A minibinder for an EF-hand protein, replacement by replacement

A tyrosine near the end of the target chain offers a binder both an aromatic ring and a backbone to hydrogen-bond with. It stands beside a helical surface rich in methionine and phenylalanine and edged with glutamates. The target is an EF-hand domain-containing protein from the virilis group, possibly a single domain of it.

Target sequence: MPKYMGQELHIELKRVFDKYDEDRNGSIEARDLNLIMRDMGYEPTEADLNEFIDAADVGELRRLDFKEFLQVMAPKLREIESDENLRKAFEVFDRQGDGYFNALDVRTVMATMGEVISEADSSIIINEMDAHNEHRVGLSAFLDYMHAGGPSEMATRQ

Starting binder, 64 residues in two helices: PPSRKEYFLLVIFFTTLRRLERAEEEEDEENEEEKEALFETALLSLVLYSMFARARRRRRRRRR

The two are predicted to dock like this:
Amino acid sequence: MPKYMGQELHIELKRVFDKYDEDRNGSIEARDLNLIMRDMGYEPTEADLNEFIDAADVGELRRLDFKEFLQVMAPKLREIESDENLRKAFEVFDRQGDGYFNALDVRTVMATMGEVISEADSSIIINEMDAHNEHRVGLSAFLDYMHAGGPSEMATRQ
Amino acid sequence: PPSRKEYFLLVIFFTTLRRLERAEEEEDEENEEEKEALFETALLSLVLYSMFARARRRRRRRRR
Repeated sequence: MPKYMGQELHIELKRVFDKYDEDRNGSIEARDLNLIMRDMGYEPTEADLNEFIDAADVGELRRLDFKEFLQVMAPKLREIESDENLRKAFEVFDRQGDGYFNALDVRTVMATMGEVISEADSSIIINEMDAHNEHRVGLSAFLDYMHAGGPSEMATRQ
Repeated sequence: PPSRKEYFLLVIFFTTLRRLERAEEEEDEENEEEKEALFETALLSLVLYSMFARARRRRRRRRR
């Protein structure tokens, strides 16, 4: 069921959901999303919040349990996380068409979506995938990172 | 907890996905290109979110 979302996204959403489920009744109100964002230091505009609330629940349900939310979204998430789609995403990040993307490419895509991030933030992504310290990421490294959970990724000999 | 950029990406993802679902249900013949653009935006936001979230989790493992 919820495995159509990436396992890490599911875990993170569940943590956030549970943190703001004050009565432990399995649902949150739309305004809890606003509190979460502000608690994390994000200052969304009122228009941003209204779009999210309308897209998530406000016009249909006053509240959502976590499973209902995931199940409504699951078919789209299933299609989005395929290897075919990951390759499509890589092609967008690879703005130069040379088989790699770098921190500037990440910043550029984020800016296209309306968010300006620092070079340090974008470099964090590159450094996690840049095994050869080339300051860029190739397709194989990208796919390996997104598949994360390789068996023994760090063999400590101790 | 997710960072500011991660919440931004989640907002973009869910908003865009909802718009895509509405466009698909209406079977609007006007512009398949619009549907493809919406799908691309949802894909990029989810992938970016996942990349940042994985990096955050690895950084937490290295602390204390």

All structures, and the effect of every replacement, are inferred by computation rather than measured. Replacements are always in the binder, and each variant is compared with the baseline, the best design so far.

Problem: Leu9, in the binder's first helix, touches target Met110 and Met113. Met51, in the second, lies among target Phe93, Ile125, Phe142 and Tyr145. Does p.Leu9Gln + p.Met51Arg cost any binding?

Solution: Yes, the predicted loss is large, and no reliable bound arrangement emerges. Polar and charged groups probably suit these oily surroundings poorly, though either replacement could be responsible.

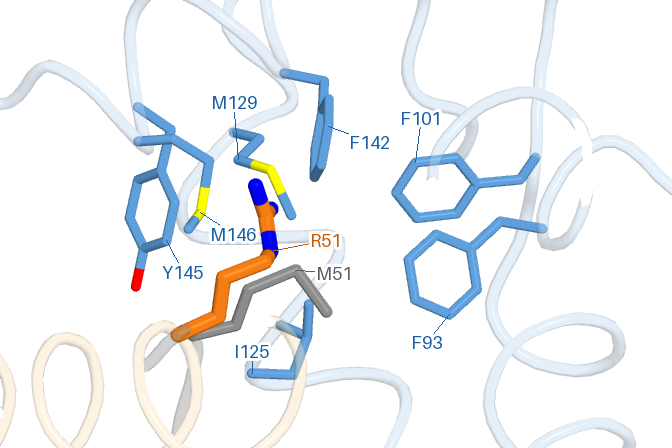
The p.Met51Arg variant is laid onto the earlier pose near target Phe93, Phe142 and Tyr145, with the old side chain gray, the new orange and target residues blue. Each close-up shows one of several predicted models, with close polar atoms joined by dashes; the description keeps to bonds found in a majority of the models.

Problem: Binder Ser50, in the second helix, only grazes target Met146. With p.Ser50Val, would the binder hold on more firmly?

Solution: Yes, more firmly in the prediction, and this becomes the baseline. Valine settles against target Met5 and Met146, plausibly because its methyl groups suit methionine better than a hydroxyl does.

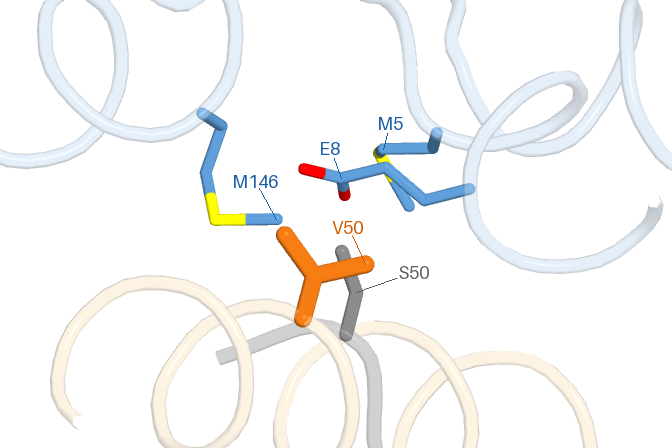
Here p.Ser50Val appears with target Met5, Glu8 and Met146.

Problem: Binder Val11 contacts target Phe52, while binder Ala55 meets target Glu128 and bonds through its backbone to Tyr145. If p.Val11Met + p.Ala55His were the only difference, would binding remain the same?

Solution: No, it is predicted to decrease. Methionine adds target Met37; histidine reaches Ile124 and Ile125 and hydrogen-bonds to Glu128. The backbone bond to Tyr145 disappears, a possible cost, but the two effects cannot be separated.

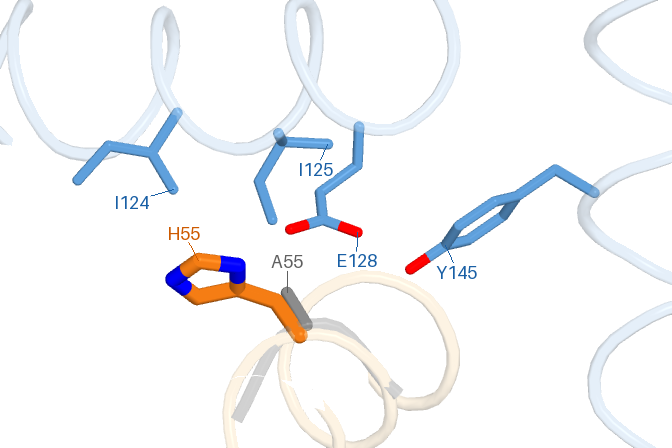
Target Ile124, Ile125, Glu128 and Tyr145 accompany p.Ala55His.

Problem: Binder Leu46, in the second helix, rests against target Met5, Leu9 and Ile80. Does p.Leu46Tyr improve on the baseline?

Solution: No, computed binding is on a par. Tyrosine extends to target Leu77 and hydrogen-bonds to Glu81 and the backbone of Met5 and Gly6. The new bonds may merely repay the cost of taking a hydroxyl out of water.

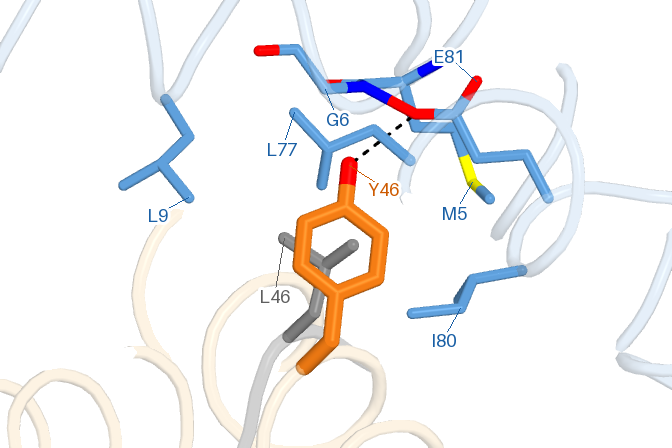
This view shows p.Leu46Tyr with target Met5, Gly6, Leu77 and Glu81.

Problem: Binder Arg54 forms a salt bridge with target Glu8 and hydrogen-bonds to the backbone of Tyr145 and Met146. Does p.Arg54Ser strengthen, weaken or preserve binding?

Solution: It weakens binding, by this estimate. Serine still touches target Tyr145 but seems too short for the backbone bonds, and it has no charge to offer Glu8.

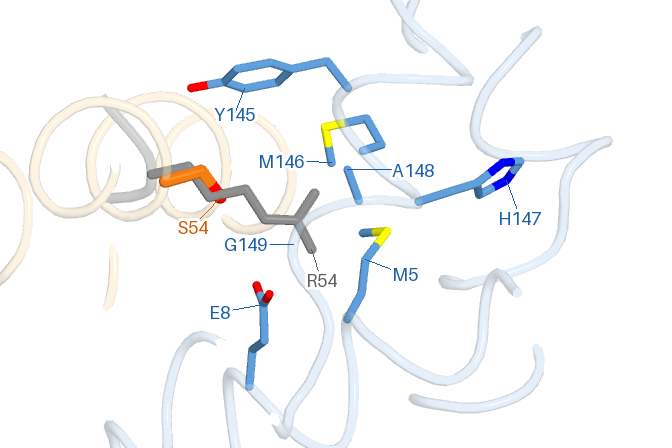
Target Glu8, Tyr145 and Met146 are drawn with p.Arg54Ser.

Problem: Binder Ala42, in the second helix, has no consistent partner on the target. Does p.Ala42Leu cost anything?

Solution: No, predicted binding holds. Leucine reaches target Ile80, but binder Phe13 and Leu43 lose that residue, so one contact may simply substitute for others.

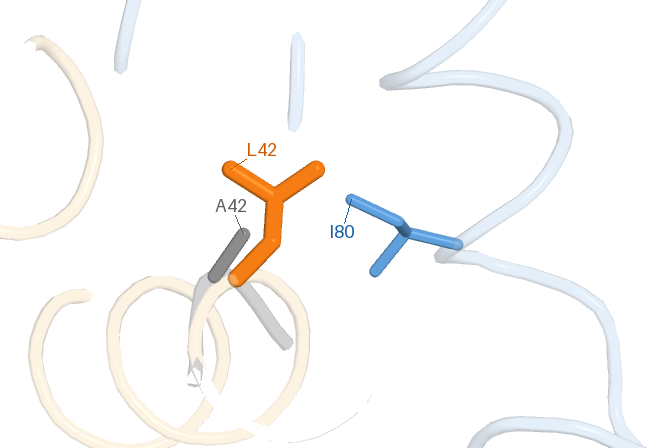
Here p.Ala42Leu is shown beside target Ile80.

Problem: Binder Leu44 nestles among target Ala89, Val92, Phe93 and Met113. Would p.Leu44Phe give a firmer hold?

Solution: No, the predicted hold is far weaker, and the binder cannot be placed with confidence. The rigid ring is probably too bulky for this pocket.

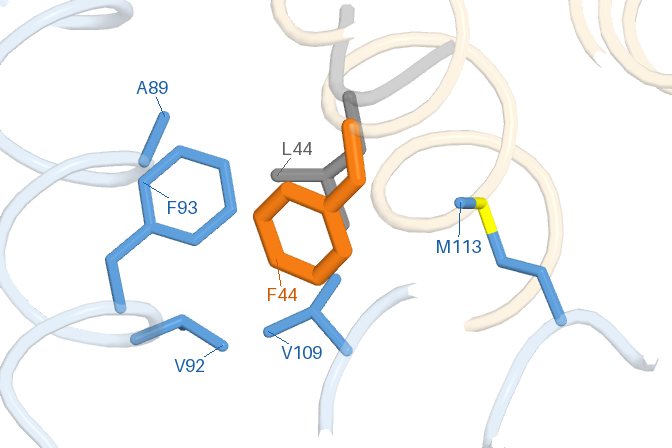
Target Ala89, Val92, Phe93 and Met113 are shown with p.Leu44Phe.

Problem: The baseline still has Ala42, without a regular partner, and Leu46, against target Met5, Leu9 and Ile80. With p.Ala42Leu + p.Leu46Tyr, would binding remain the same?

Solution: Yes, it is expected to stay about the same. Leucine again meets target Ile80, and tyrosine makes its hydrogen bonds. These two neutral replacements remain neutral together.

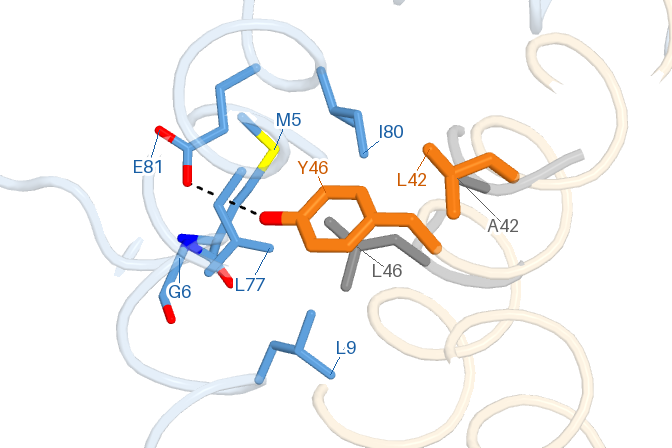
The pair p.Ala42Leu + p.Leu46Tyr appears with target Met5, Gly6, Ile80 and Glu81.

Problem: Binder Thr15, in the first helix, touches target Phe52 and Ala55, while binder Arg54 links target Glu8 with the Tyr145 and Met146 backbone. Does p.Thr15Phe + p.Arg54His improve binding?

Solution: No, predicted binding declines sharply. Phenylalanine meets target Met37 and Phe52. Histidine touches Tyr145, Ala148 and Gly149 but, like serine, loses arginine's salt bridge and hydrogen bonds. That probably contributes, and the bulk at position 15 may too.

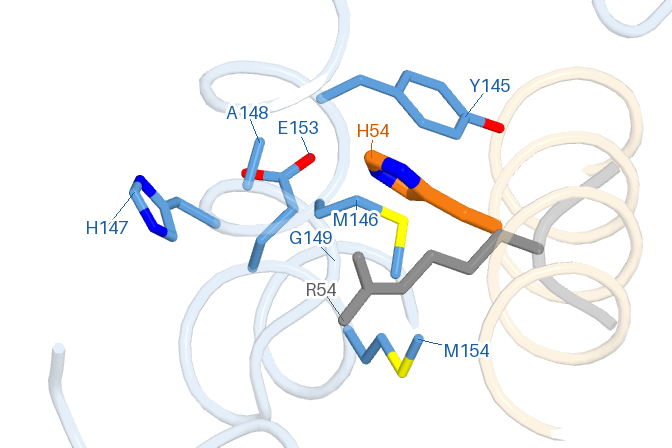
Here p.Arg54His is drawn with target Tyr145, Met146, Ala148 and Gly149.

Problem: Binder Leu44 occupies the pocket of target Ala89, Val92, Phe93 and Met113. Does p.Leu44Arg strengthen, weaken or preserve binding?

Solution: It greatly weakens binding, by this estimate, leaving no dependable model of the complex. Arginine would bring length and charge into a nonpolar hollow. Taken with the phenylalanine result, this suggests a pocket fitted to a medium aliphatic side chain.

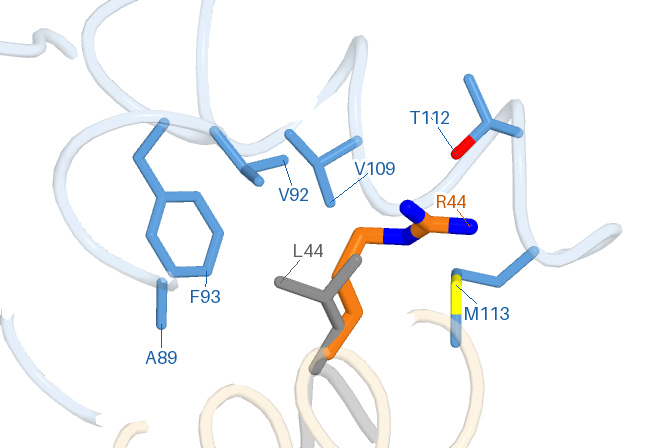
Target Val92, Phe93, Val109 and Met113 appear with p.Leu44Arg.

Problem: Binder Met51 reaches target Phe93, Ile125, Met129 and Phe142, and its backbone bonds to Tyr145. Does p.Met51Val cost any binding?

Solution: Yes, a loss is predicted. Valine keeps target Ile125 and Met129 but gives up both phenylalanines and the backbone bond. It is presumably too short to fill the pocket.

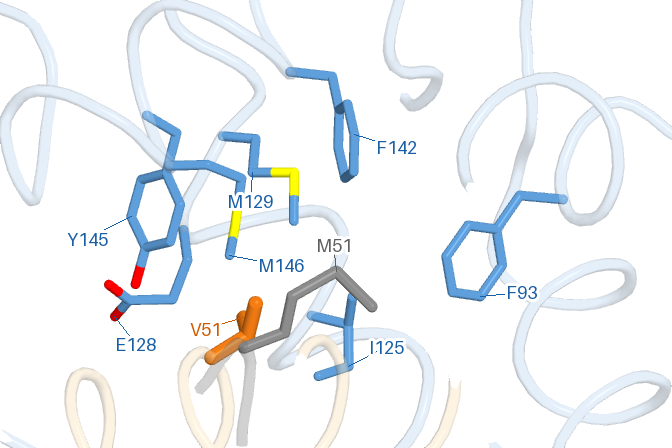
This view shows p.Met51Val with target Phe93, Ile125, Met129 and Phe142.

Problem: Binder Phe8, in the first helix, lies against target Met113, Gly114 and Glu115, and binder Leu46 against target Met5, Leu9 and Ile80. Would p.Phe8His + p.Leu46Tyr give a firmer hold?

Solution: Yes, a far firmer one in the prediction, and both replacements enter the baseline. Histidine hydrogen-bonds to target Glu115, and tyrosine to Glu81. Contacts shift elsewhere too, with binder Tyr7 gaining a bond to target Glu12. Tyrosine alone was neutral, which points to histidine, whose polar ring plausibly suits a glutamate neighbor. Histidine is untested alone, however, and may need the tyrosine.

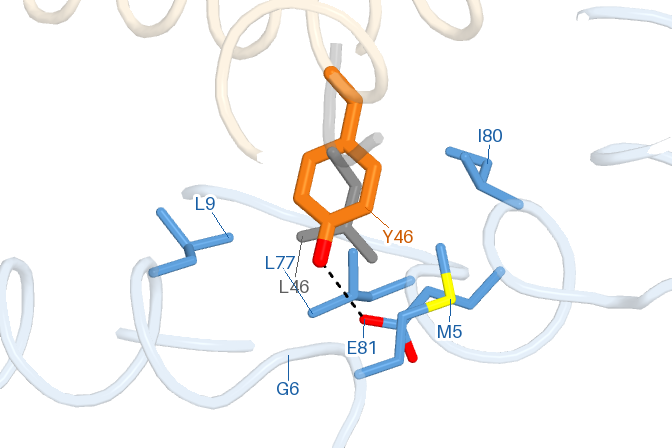
Here p.Leu46Tyr is shown with target Met5, Leu9, Leu77 and Glu81.

Problem: Binder Leu17 now touches target Ala74, Pro75 and Ile80, and binder Met51 sits in its pocket, which includes target Phe101. If p.Leu17Phe + p.Met51Phe were the only difference, would binding remain the same?

Solution: No, it is predicted to fall steeply. The ring at 17 meets target Pro75 and Lys76, and binder Glu21 loses its salt bridge to that lysine. The ring at 51 keeps methionine's neighbors but not the backbone bond to target Tyr145. Either could be crowding the interface.

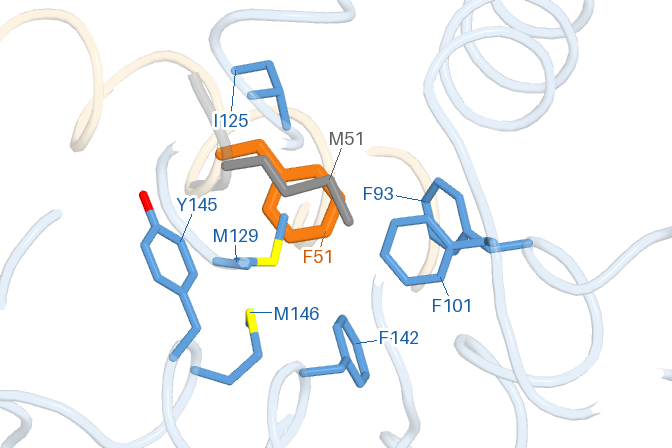
Target Phe93, Phe101, Phe142 and Tyr145 accompany p.Met51Phe.

Problem: Binder Thr15 now just brushes target Asp48 and Phe52. Does p.Thr15Ser improve on the baseline?

Solution: No, modelled binding is on a par. Serine makes only glancing contact with target Tyr42, so threonine's extra methyl group seems to contribute little.

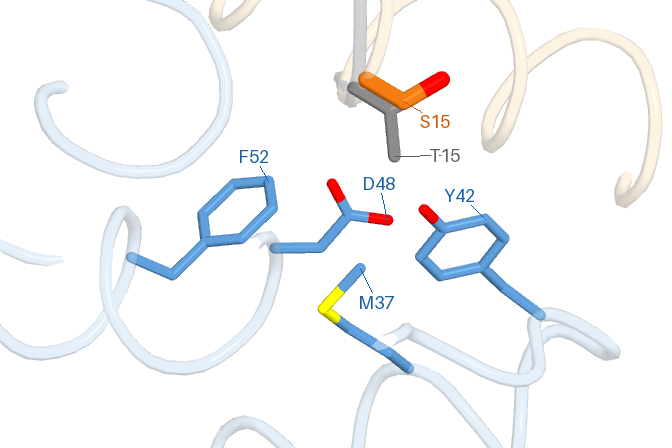
Here p.Thr15Ser appears with target Tyr42, Asp48 and Phe52.

Problem: In the first helix, binder Arg18 lies along target Glu51 and Phe52 and hydrogen-bonds to the Val72 backbone. Binder Glu21 touches target Pro75 and pairs with Lys76. Does p.Arg18Asn + p.Glu21Ile strengthen, weaken or preserve binding?

Solution: It weakens binding, by this estimate. Asparagine retains only target Phe52, and isoleucine finds no lasting partner. Either lost polar link could account for the decline.

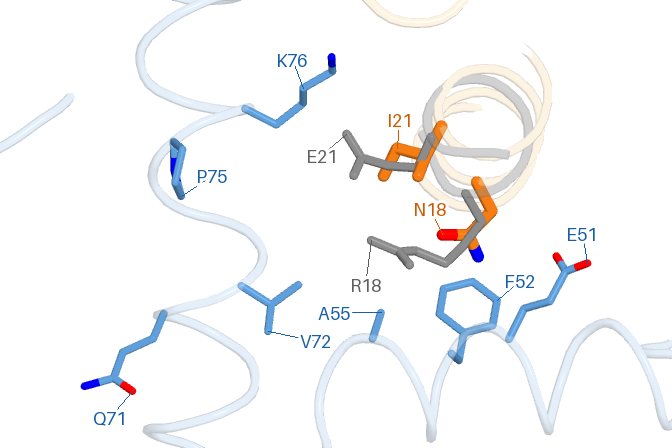
The pair p.Arg18Asn + p.Glu21Ile is drawn with target Glu51, Phe52, Val72 and Lys76.

Problem: Binder Val11 now rests against target Tyr42. Does p.Val11Ser cost anything?

Solution: No, computed binding holds. Serine keeps the same neighbor, which suggests this position need not be hydrophobic.

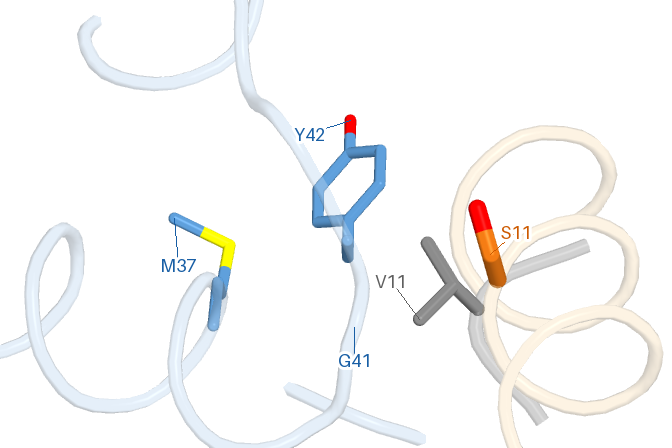
Target Met37, Gly41 and Tyr42 are shown with p.Val11Ser.

Problem: Binder Arg18 spans target Glu51, Phe52 and the Val72 backbone. Would p.Arg18Phe give a firmer hold?

Solution: No, the predicted hold is less firm. The ring keeps target Glu51 and Phe52 but cannot donate a hydrogen bond to Val72. Bulk apparently does not substitute for arginine's charged tip.

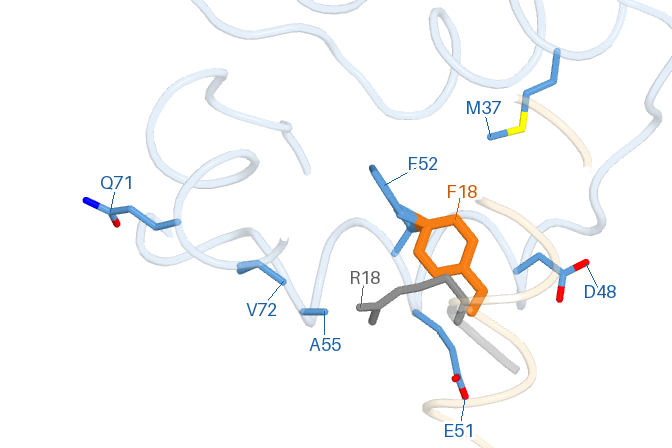
This view shows p.Arg18Phe with target Glu51, Phe52 and Val72.

Problem: Binder Tyr7 touches target Met40 and hydrogen-bonds to Glu12 and Arg15. With p.Tyr7Arg as the only difference, would binding remain the same?

Solution: Yes, about the same in the prediction. Arginine loses both bonds and merely skims target Met40. The contacts do not explain this tolerance, but those bonds appear dispensable.

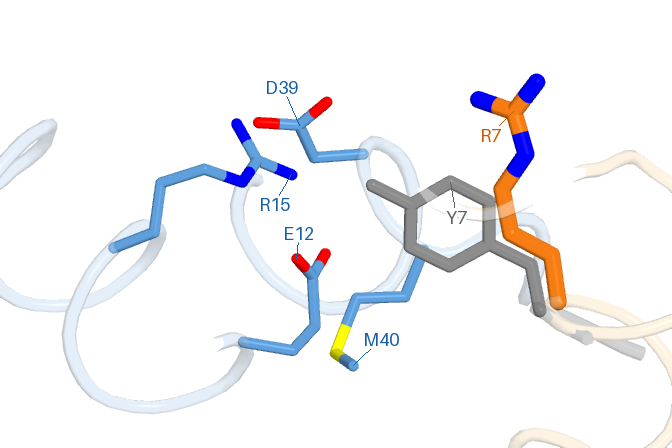
Here p.Tyr7Arg appears with target Glu12, Arg15 and Met40.

Problem: Binder Arg18 contacts target Glu51 and Phe52 and bonds to the Val72 backbone. Does p.Arg18Ala improve binding?

Solution: No, predicted binding declines. Alanine makes no sustained contact with the target. Every replacement here loses the bond to target Val72, suggesting that arginine's reach and hydrogen bonding matter.

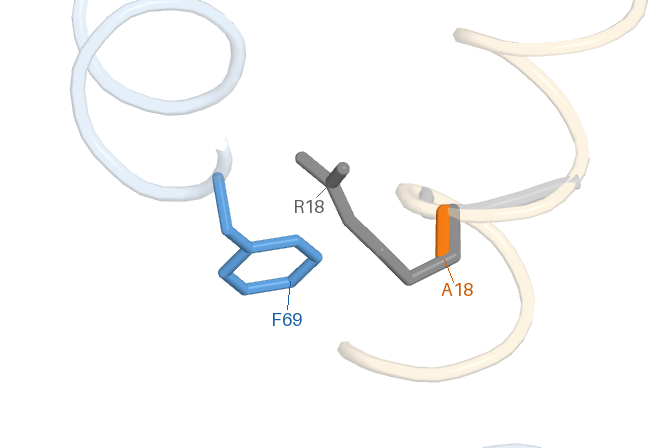
For p.Arg18Ala, the old binder is laid onto the new pose, with target Phe69 drawn.

The best design overall carries p.Phe8His + p.Leu46Tyr + p.Ser50Val. It has a confidently modelled interface and is predicted to bind far better than the start.

Final binder: PPSRKEYHLLVIFFTTLRRLERAEEEEDEENEEEKEALFETALLSYVLYVMFARARRRRRRRRR

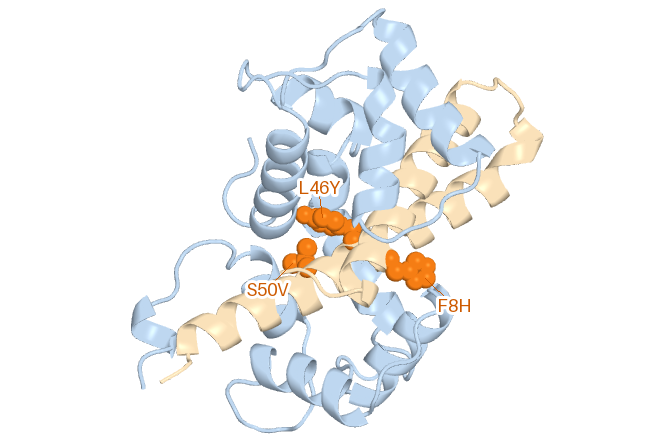
The whole final complex shows the target in pale blue, the binder in pale orange and the side chains that differ from the start as orange spheres.

What, then, does this target want? The predictions favor a closely fitted hydrophobic core on the binder's second helix: leucine at 44 against target Ala89, Val92 and Met113, long and flexible methionine at 51 among target Phe93, Ile125 and Phe142, and valine at 50 beside target Met146.

Around that core they favor specific polar links: binder Arg54 to target Glu8 and the Tyr145 and Met146 backbone, binder Arg18 to the target's Val72 backbone, and binder His8 to target Glu115, at least in company with binder Tyr46 at target Glu81. Binder positions 7, 11, 15 and 42 each tolerate the single replacement tried. The predictions advise against a ring or a charge at 44, a short side chain at 51, giving up the arginines at 18 and 54, and assuming that more contacts mean a better binder.